The target was a bacterial GMP synthase, possibly a single domain of it, with the sequence: MRIGILQCDHVRTELQPKFGDYPQMFATMIHNQNPQHDLLNFAACDSELPDQTDLCEAYILTGSASSVYEDLQWIRDLESFVRSLHQQLIPTVGICFGHQLLAKALGGETMKSPKGWGVGIANHRVVANQDWMVPQVNEAKVLVSHQDQVTKLPAQARRILESEFCPNAMFQLGEHIIGCQGHPEFVPEYSHALMEMRKGRMPENVRQAGIDSLTKNTELGPLPLWIENFLKSHQKS

The starting binder was a nanobody of 115 residues: QVQLQESGGGLVQAGGSLRLSCAVSGITVSGAVLYWYRQAPGKQRELVAIILIPGQPNYADSAKGRFTISRDNTKNTVYLQMDNLKPEDTAVYYCNALLGTGYYWGQGTQVTVSS

Here is the predicted structure of the unmutated complex.
């Protein structure tokens, strides 16, 4: 399957030698599950989008330090592109910022959360099962790094993952759109590096609890495999 | 600018070994996702091995236990050590790198395994 990676930010320059940029993180996640996928990268945050929606068979939107409600041209252009993907029923996956942008562009709402930062490993309850969610689990642990949350899902969207902290942690709209607030493309070491770099930007107890969650040897949920199964279910044979 | 050049291919008897090299110029191999692919005559190109970022190397089922992918950052070079070679391993082997937003390919090196 040809998959377009819509890059919505850059990893900090000093972290890239060890962790890569978003293209490398998503290629790692995707090709670890299925190396047959053909990946094209578009730096949406640098105003690079495909000329046509059908250039790729599916699209994945990355995270960003930007907020979807900022008045930025590249965000408006990306929203328009996502609406076209939806109209054409093109499979689309949104991660973190991408999850929030999908929700906002398609009739939902995203705002800065009064609950503050979600960082480290977050546990979620599975509240709806879909055919691509194999293996089935009752709970999924995912690395998270966000201040904003989807507060209203698009009409007809189905909540998949929830927690008290983040009620709309994962959703599906139609057969072709999924959004996830967490980061299945992160590894714990990257999350740790990111929290170290953000010392002073969040309450110290929140940051430390996030760091401590990484040392508990927690097994992360199957979201990379779920995303592969979702994409594979839309592949034409 | 960015160039990948494979070497180390050739003719080898079944059960033998070869070491493929991929010299990278124009950028460093650190921070890149690195791949070895192969293509036998009349067949589709298939993955052999990946160096992920971060993580353990990953291998196609046909290569597991016999092939080892590695990286030498000081030489800016990627390697594929191929042991216990079989006639089915006969193919052109390609080095591939994801660097920045782009995928870069080498020209390939022929590996021929005689029975």
């Amino acid at each position: 399957m040809r998959i377009g990676i819509l890059q919505c930010d850059h990893v900090r320059t000093e972290l890239q030698p060890k962790f890569g940029d978003y293209p490398q993180m998503f290629a790692t996640m995707i090709h670890n599950q299925n190396p047959q996928h053909d990946l094209l990268n578009f730096a949406a945050c640098d105003s690079e989008l495909p000329d046509q929606t059908d250039l790729c068979e599916a699209y994945i939107l990355t995270g960003s330090a930007s907020s979807v409600y900022e008045d930025l041209q590249w965000i408006r252009d990306l929203e328009s592109f996502v609406r076209s993907l939806h109209q054409q029923l093109i499979p689309t996956v949104g991660i973190c910022f991408g999850h929030q942008l999908l929700a906002k562009a398609l009739g939902g709402e995203t705002m800065k959360s009064p609950k503050g930062w979600g960082v480290g490993i977050a546990n979620h309850r599975v509240v709806a099962n879909q055919d691509w969610m194999v293996p089935q689990v009752n709970e999924a642990k995912v690395l998270v790094s966000h201040q904003d949350q989807v507060t209203k899902l698009p009409a007809q969207a189905r909540r998949i993952l929830e927690s008290e902290f983040c009620p709309n942690a994962m959703f599906q709209l139609g057969e072709h759109i999924i959004g996830c607030q967490g980061h299945p493309e992160f590894v714990p070491e990257y999350s740790h590096a990111l929290m170290e770099m953000r010392k002073g930007r969040m309450p110290e107890n929140v940051r430390q609890a996030g760091i401590d969650s990484l040392t508990k040897n927690t097994e992360l949920g199957p979201l990379p495999l779920w995303i592969e199964n979702f994409l594979k279910s839309h592949q034409k044979s | 600018q960015v160039q990948l050049q494979e070497s180390g291919g050739g003719l080898v008897q079944a059960g033998g070994s070869l070491r493929l090299s991929c010299a990278v110029s124009g950028i460093t191999v650190s921070g890149a996702v690195l791949y070895w692919y192969r293509q036998a005559p009349g067949k589709q190109r298939e993955l052999v091995a990946i160096i992920l970022i971060p993580g353990q190397p990953n291998y196609a089922d046909s290569a597991k236990g016999r092939f080892t992918i590695s990286r030498d950052n000081t030489k800016n070079t990627v390697y594929l050590q191929m042991d216990n070679l079989k006639p089915e391993d006969t193919a052109v082997y390609y080095c591939n790198a994801l660097l920045g937003t782009g995928y870069y390919w080498g020209q390939g090196t022929q590996v021929t395994v005689s029975s």

Residues are numbered sequentially along each chain, without an antibody numbering scheme. The site comprised the target's helical residues P17, K18, F19, P23, Q24, A27, T28, H31 and N32, strand residues Q7, L39 and N41, and loop residues H10, G20, D21, P35 and Q36. All structures and binding effects described here were computed, and however plausible, none was measured. The starting design served as the first lead.

The first mutant carried V33->I in CDR1, where valine had packed against the target's Q24. Compared with the current lead, the predicted outcome was a loss. Isoleucine still touched Q24, but the binder's T101 lost its backbone hydrogen bond to the target's N41. The extra methyl group may have displaced CDR3 in this background.

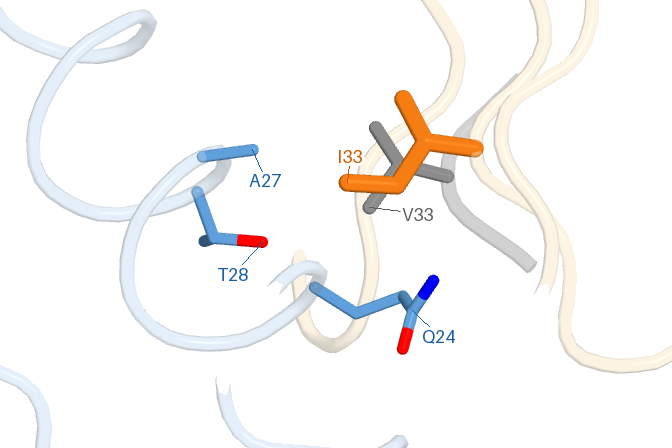
V33->I beside the target's Q24, A27 and T28, with the old side chain gray, the new one orange and target residues blue. The close-ups each come from a single predicted structure, whose polar contacts are dashed; the description keeps to bonds found in a majority of the models.

The next mutant combined G31->R in CDR1 with L52->A in CDR2. Glycine had formed a backbone-to-backbone hydrogen bond with the target's P17, and leucine had packed against its T28 and N32. The modelled hold on the target was far weaker, and no reliable binding geometry emerged. Arginine may have crowded the backbone contact, or alanine may have left a gap against the helix.

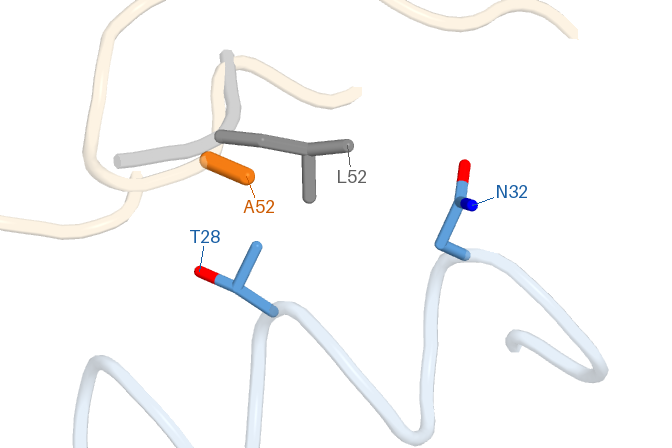
L52->A near the target's T28 and N32, overlaid on the earlier design's pose.

G100->T altered a CDR3 glycine whose backbone hydrogen-bonded to the target's Q24. Predicted affinity was greatly reduced, with no dependable placement of the binder. Threonine branches immediately beside the backbone, and it plausibly disfavored the loop shape that presented this bond.

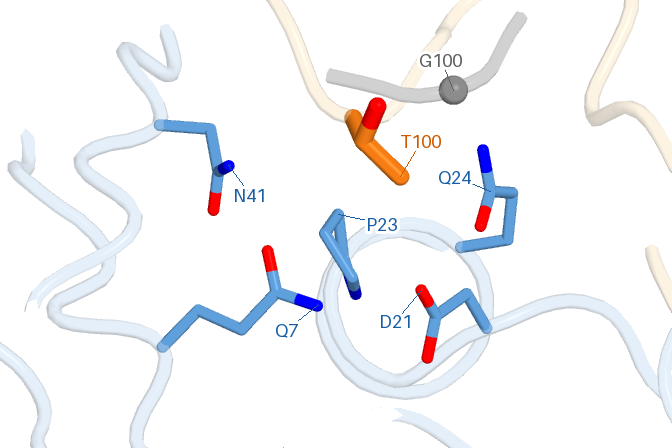
G100->T with the target's Q7, D21, P23, Q24 and N41.

G31->N was paired with P54->I. The glycine had bonded to the backbone of the target's P17, while the CDR2 proline had rested on the target's V187. This mutant was dropped, being expected to bind far worse, and its orientation was uncertain. Glycine permits unusual backbone angles and proline restricts them, so either replacement could have reshaped a loop.

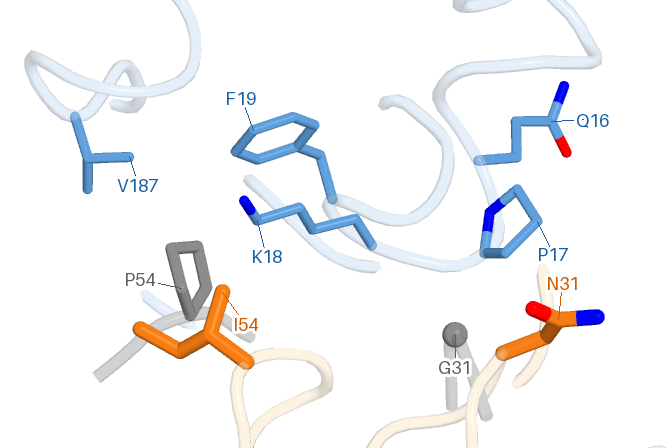
P54->I and G31->N, superimposed on the earlier pose, with the target's Q16, P17, K18, F19 and V187.

P54->V came with N58->Y, both in CDR2. Proline had contacted the target's V187, whereas asparagine had only grazed the target's N32. The computed result against the current lead was a large loss, without a well-defined complex. Both mutants lacking P54 had now fared badly, which suggested that its ring helped shape the loop, although each carried a second mutation.

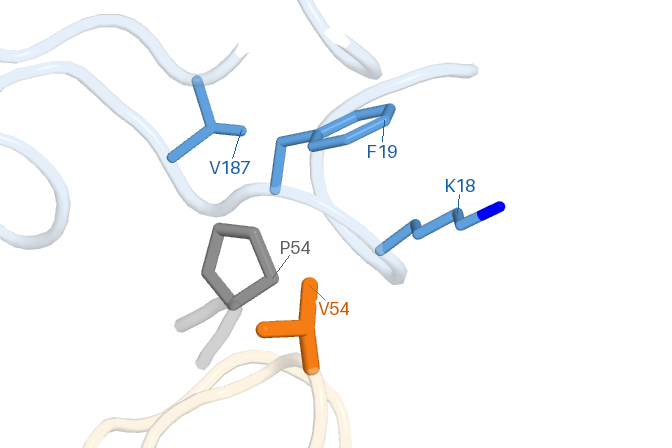
P54->V near the target's K18, F19 and V187, placed on the earlier pose.

S30->R in CDR1 and N58->D in CDR2 replaced residues that lightly brushed the target's P17 and N32, respectively. The binder's grip was predicted to be much weaker, and the model settled on no clear arrangement. Such faint original contacts did not explain the result, though either new charge might have been costly at the interface edge.

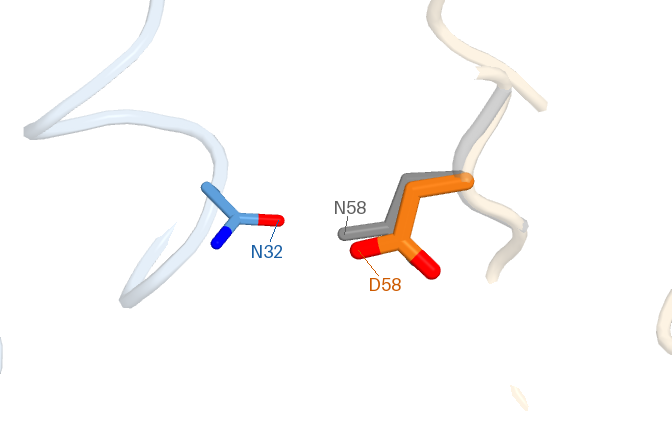
N58->D beside the target's N32, shown on the earlier pose.

Y35->F was combined with L99->G. The CDR1 tyrosine had both packed against and hydrogen-bonded to the target's H31, and the CDR3 leucine had made glancing contact with the target's Q24. Expected affinity fell sharply, and the complex could not be modelled with confidence. Phenylalanine lacks the hydroxyl that bonds to histidine, while glycine could have loosened CDR3; either might have been responsible.

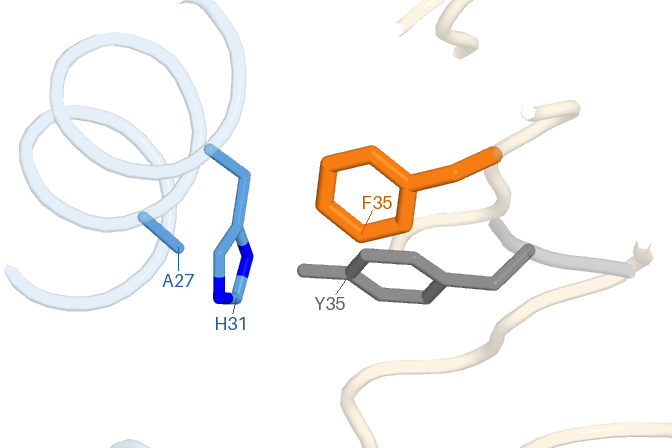
Y35->F with the target's A27 and H31.

L52->H was made together with T101->S. Leucine had lain against the target's T28 and N32, and the CDR3 threonine had packed on the target's N41 and bonded to it through the backbone. Predicted to bind better, this mutant became the current lead. H52 kept the packing on T28 and hydrogen-bonded to T28 and N32, while S101 only skimmed the target's Q7, P23 and N41. The binder's Y103 gained a hydrogen bond to the backbone of the target's L39. Meanwhile, the binder's I53 lost its backbone bond to T28, and its P54 left V187. Histidine probably suited these polar helix residues by offering both bulk and hydrogen bonding, but neither mutation was tested alone.

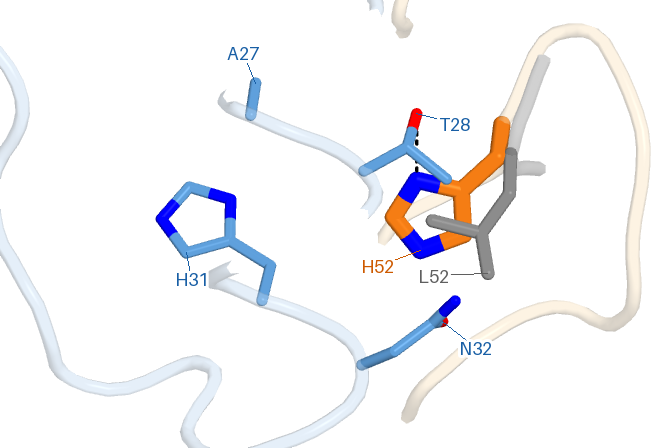
L52->H with the target's A27, T28, H31 and N32.

G100->Y and S101->Y changed neighbors in CDR3, the first bonded by its backbone to the target's Q24 and the second loosely touching the target's Q7, P23 and N41. Relative to the current lead, the prediction was a heavy loss, with no trustworthy binding mode. Adjacent aromatic rings may have been too bulky for this turn.

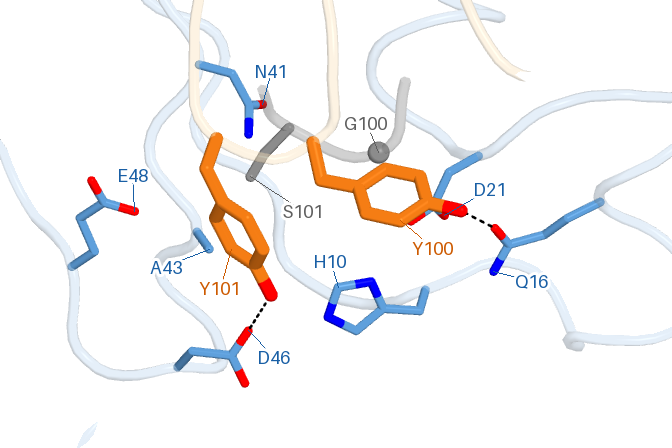
G100->Y and S101->Y among the target's H10, Q16, D21, N41, A43, D46 and E48.

V33->N accompanied L98->Y. Valine had packed on the target's Q24, and the CDR3 leucine had packed on the target's P23 and Q24 while bonding to Q24 through its backbone. The computed hold was far weaker, and the binder's position was unresolved. Asparagine removed a nonpolar surface and tyrosine added bulk, so either could have spoiled the fit around Q24.

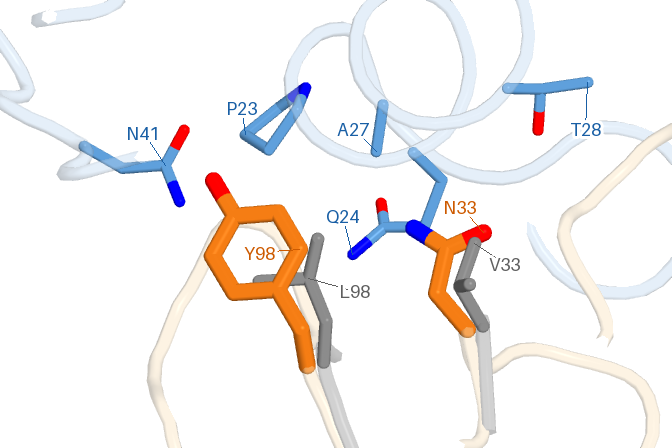
L98->Y and V33->N, mapped onto the earlier pose, with the target's P23, Q24, A27, T28 and N41.

S101->D replaced the serine lying lightly against the target's Q7, P23 and N41. Modelled affinity was severely reduced, leaving no convincing docked structure. These neighbors offered no positive charge, so the likely cost was partly burying a carboxylate without compensation.

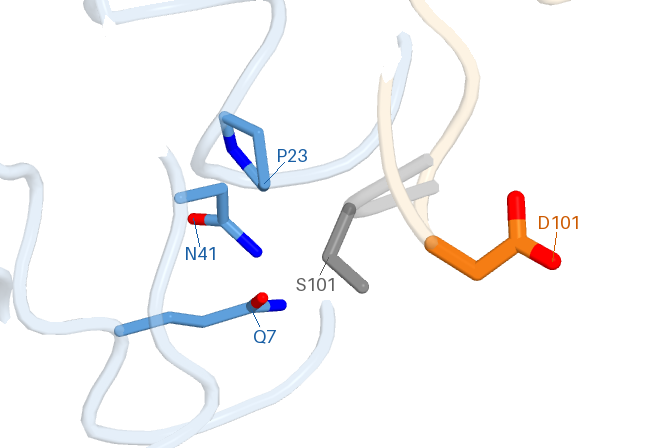
S101->D with the target's Q7, P23 and N41.

V33->I returned, this time with L99->F. Valine had packed against the target's Q24, which leucine had scarcely reached. This mutant was expected to bind better and was kept as the current lead. I33 now packed on the target's A27 as well as Q24, while F99 remained a marginal contact. Better filling beside the small alanine was a plausible benefit. Yet V33->I alone had been unfavorable in the starting design, so the gain may have depended on F99 or on the inherited H52 and S101.

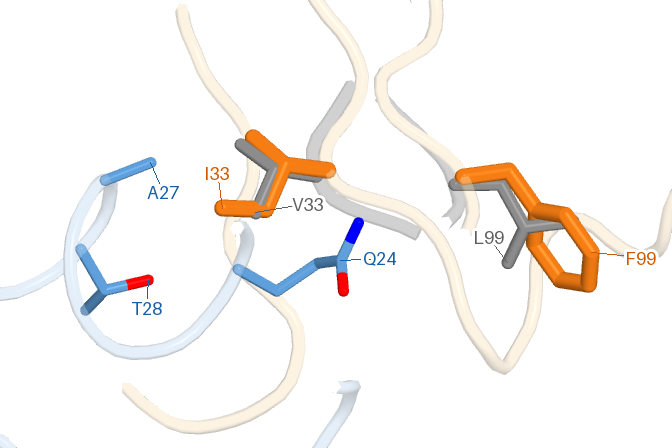
V33->I and L99->F with the target's Q24, A27 and T28.

P57->T changed a CDR2 residue that had no persistent contact with the target. Against the current lead, the predicted outcome was a gain, and the mutation was carried forward. T57 made no lasting contact either, but the binder's S101 acquired a hydrogen bond to the target's Q7, and its I53 stopped packing on the target's K18 and F19. The effect appeared indirect: removing the proline may have relaxed CDR2 and let the binder settle differently.

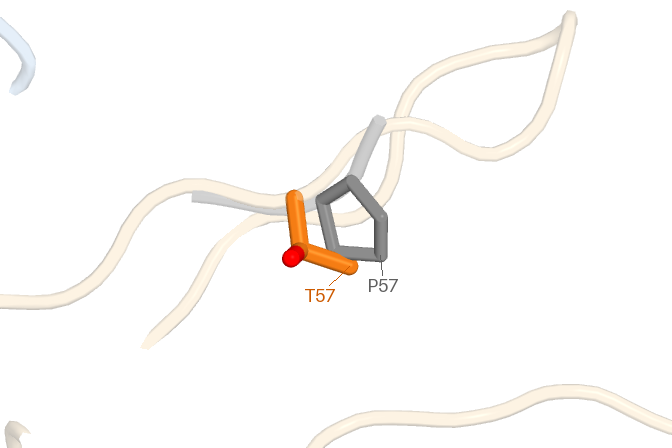
P57->T, with no target residue close enough to be drawn.

G31->R was then paired with I53->P. By this stage the glycine only brushed the target's P17 and Q24, while the CDR2 isoleucine packed on Q24. The predicted hold was much weaker, with no credible orientation on the target. Proline could have distorted CDR2 and sacrificed packing. Every replacement of G31 had also accompanied a large loss, though always alongside another mutation.

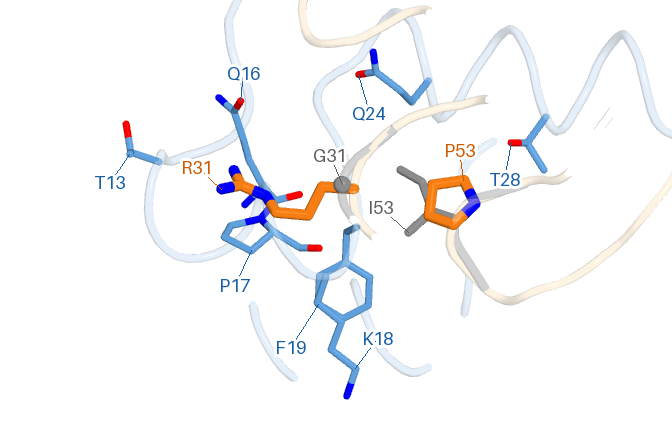
I53->P and G31->R, laid over the earlier pose, with the target's T13, Q16, P17, K18, F19, Q24 and T28.

S30->T was combined with G100->R. Serine had grazed the target's P17, and glycine had provided its backbone bond to the target's Q24. Predicted affinity was essentially unchanged, so the current lead stood. T30 remained peripheral, while R100 preserved the Q24 bond and formed another with the target's Q16. The binder's N58 also hydrogen-bonded to the target's N32, yet the added bonds brought no net benefit. Glycine was evidently not indispensable at position 100; arginine, flexible and unbranched near the backbone, perhaps fitted where threonine had not.

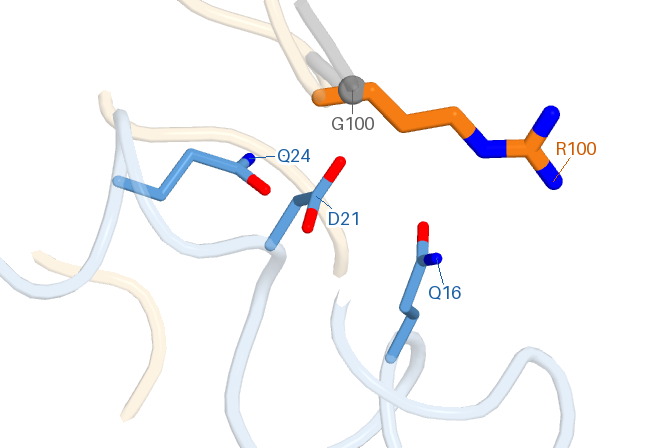
G100->R with the target's Q16, D21 and Q24.

The best design overall carried V33->I, L52->H, P57->T, L99->F and T101->S. It was predicted to bind far better than the starting nanobody, with a confidently modelled interface, and its sequence was: QVQLQESGGGLVQAGGSLRLSCAVSGITVSGAILYWYRQAPGKQRELVAIIHIPGQTNYADSAKGRFTISRDNTKNTVYLQMDNLKPEDTAVYYCNALFGSGYYWGQGTQVTVSS

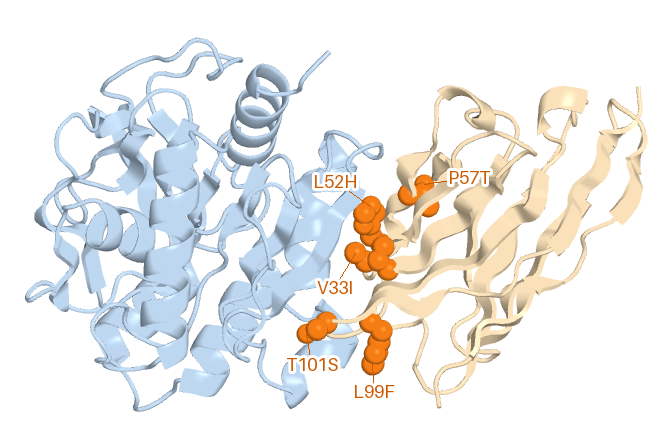
The final complex, with the target pale blue, the binder pale orange and side chains differing from the start shown as orange spheres.

Taken together, the predictions favored a binder fitted to the target's helical face from P23 to N32. Around the target's Q24, they favored aliphatic packing from the binder's I33, I53 and L98, supported by backbone hydrogen bonds from L98 and G100. Farther along, they favored tyrosine at binder position 35 for the target's H31, and histidine at 52 for the target's T28, each able to pack and hydrogen-bond. The binder's L47, I50 and N58 covered the target's P35, with I50 also touching H31. A small neutral side chain at binder position 101 suited the target's Q7, and threonine was preferred to proline at 57 despite making no steady contact.

The clearest things to avoid in the binder were threonine at 100 and aspartate at 101, each a large predicted loss on its own. Paired mutations gave less certain grounds for retaining G31, Y35, I53 and P54, and for keeping tyrosine out of positions 98, 100 and 101. Isoleucine at 33 was favored only in company with other changes, and extra hydrogen bonds did not guarantee better predicted binding.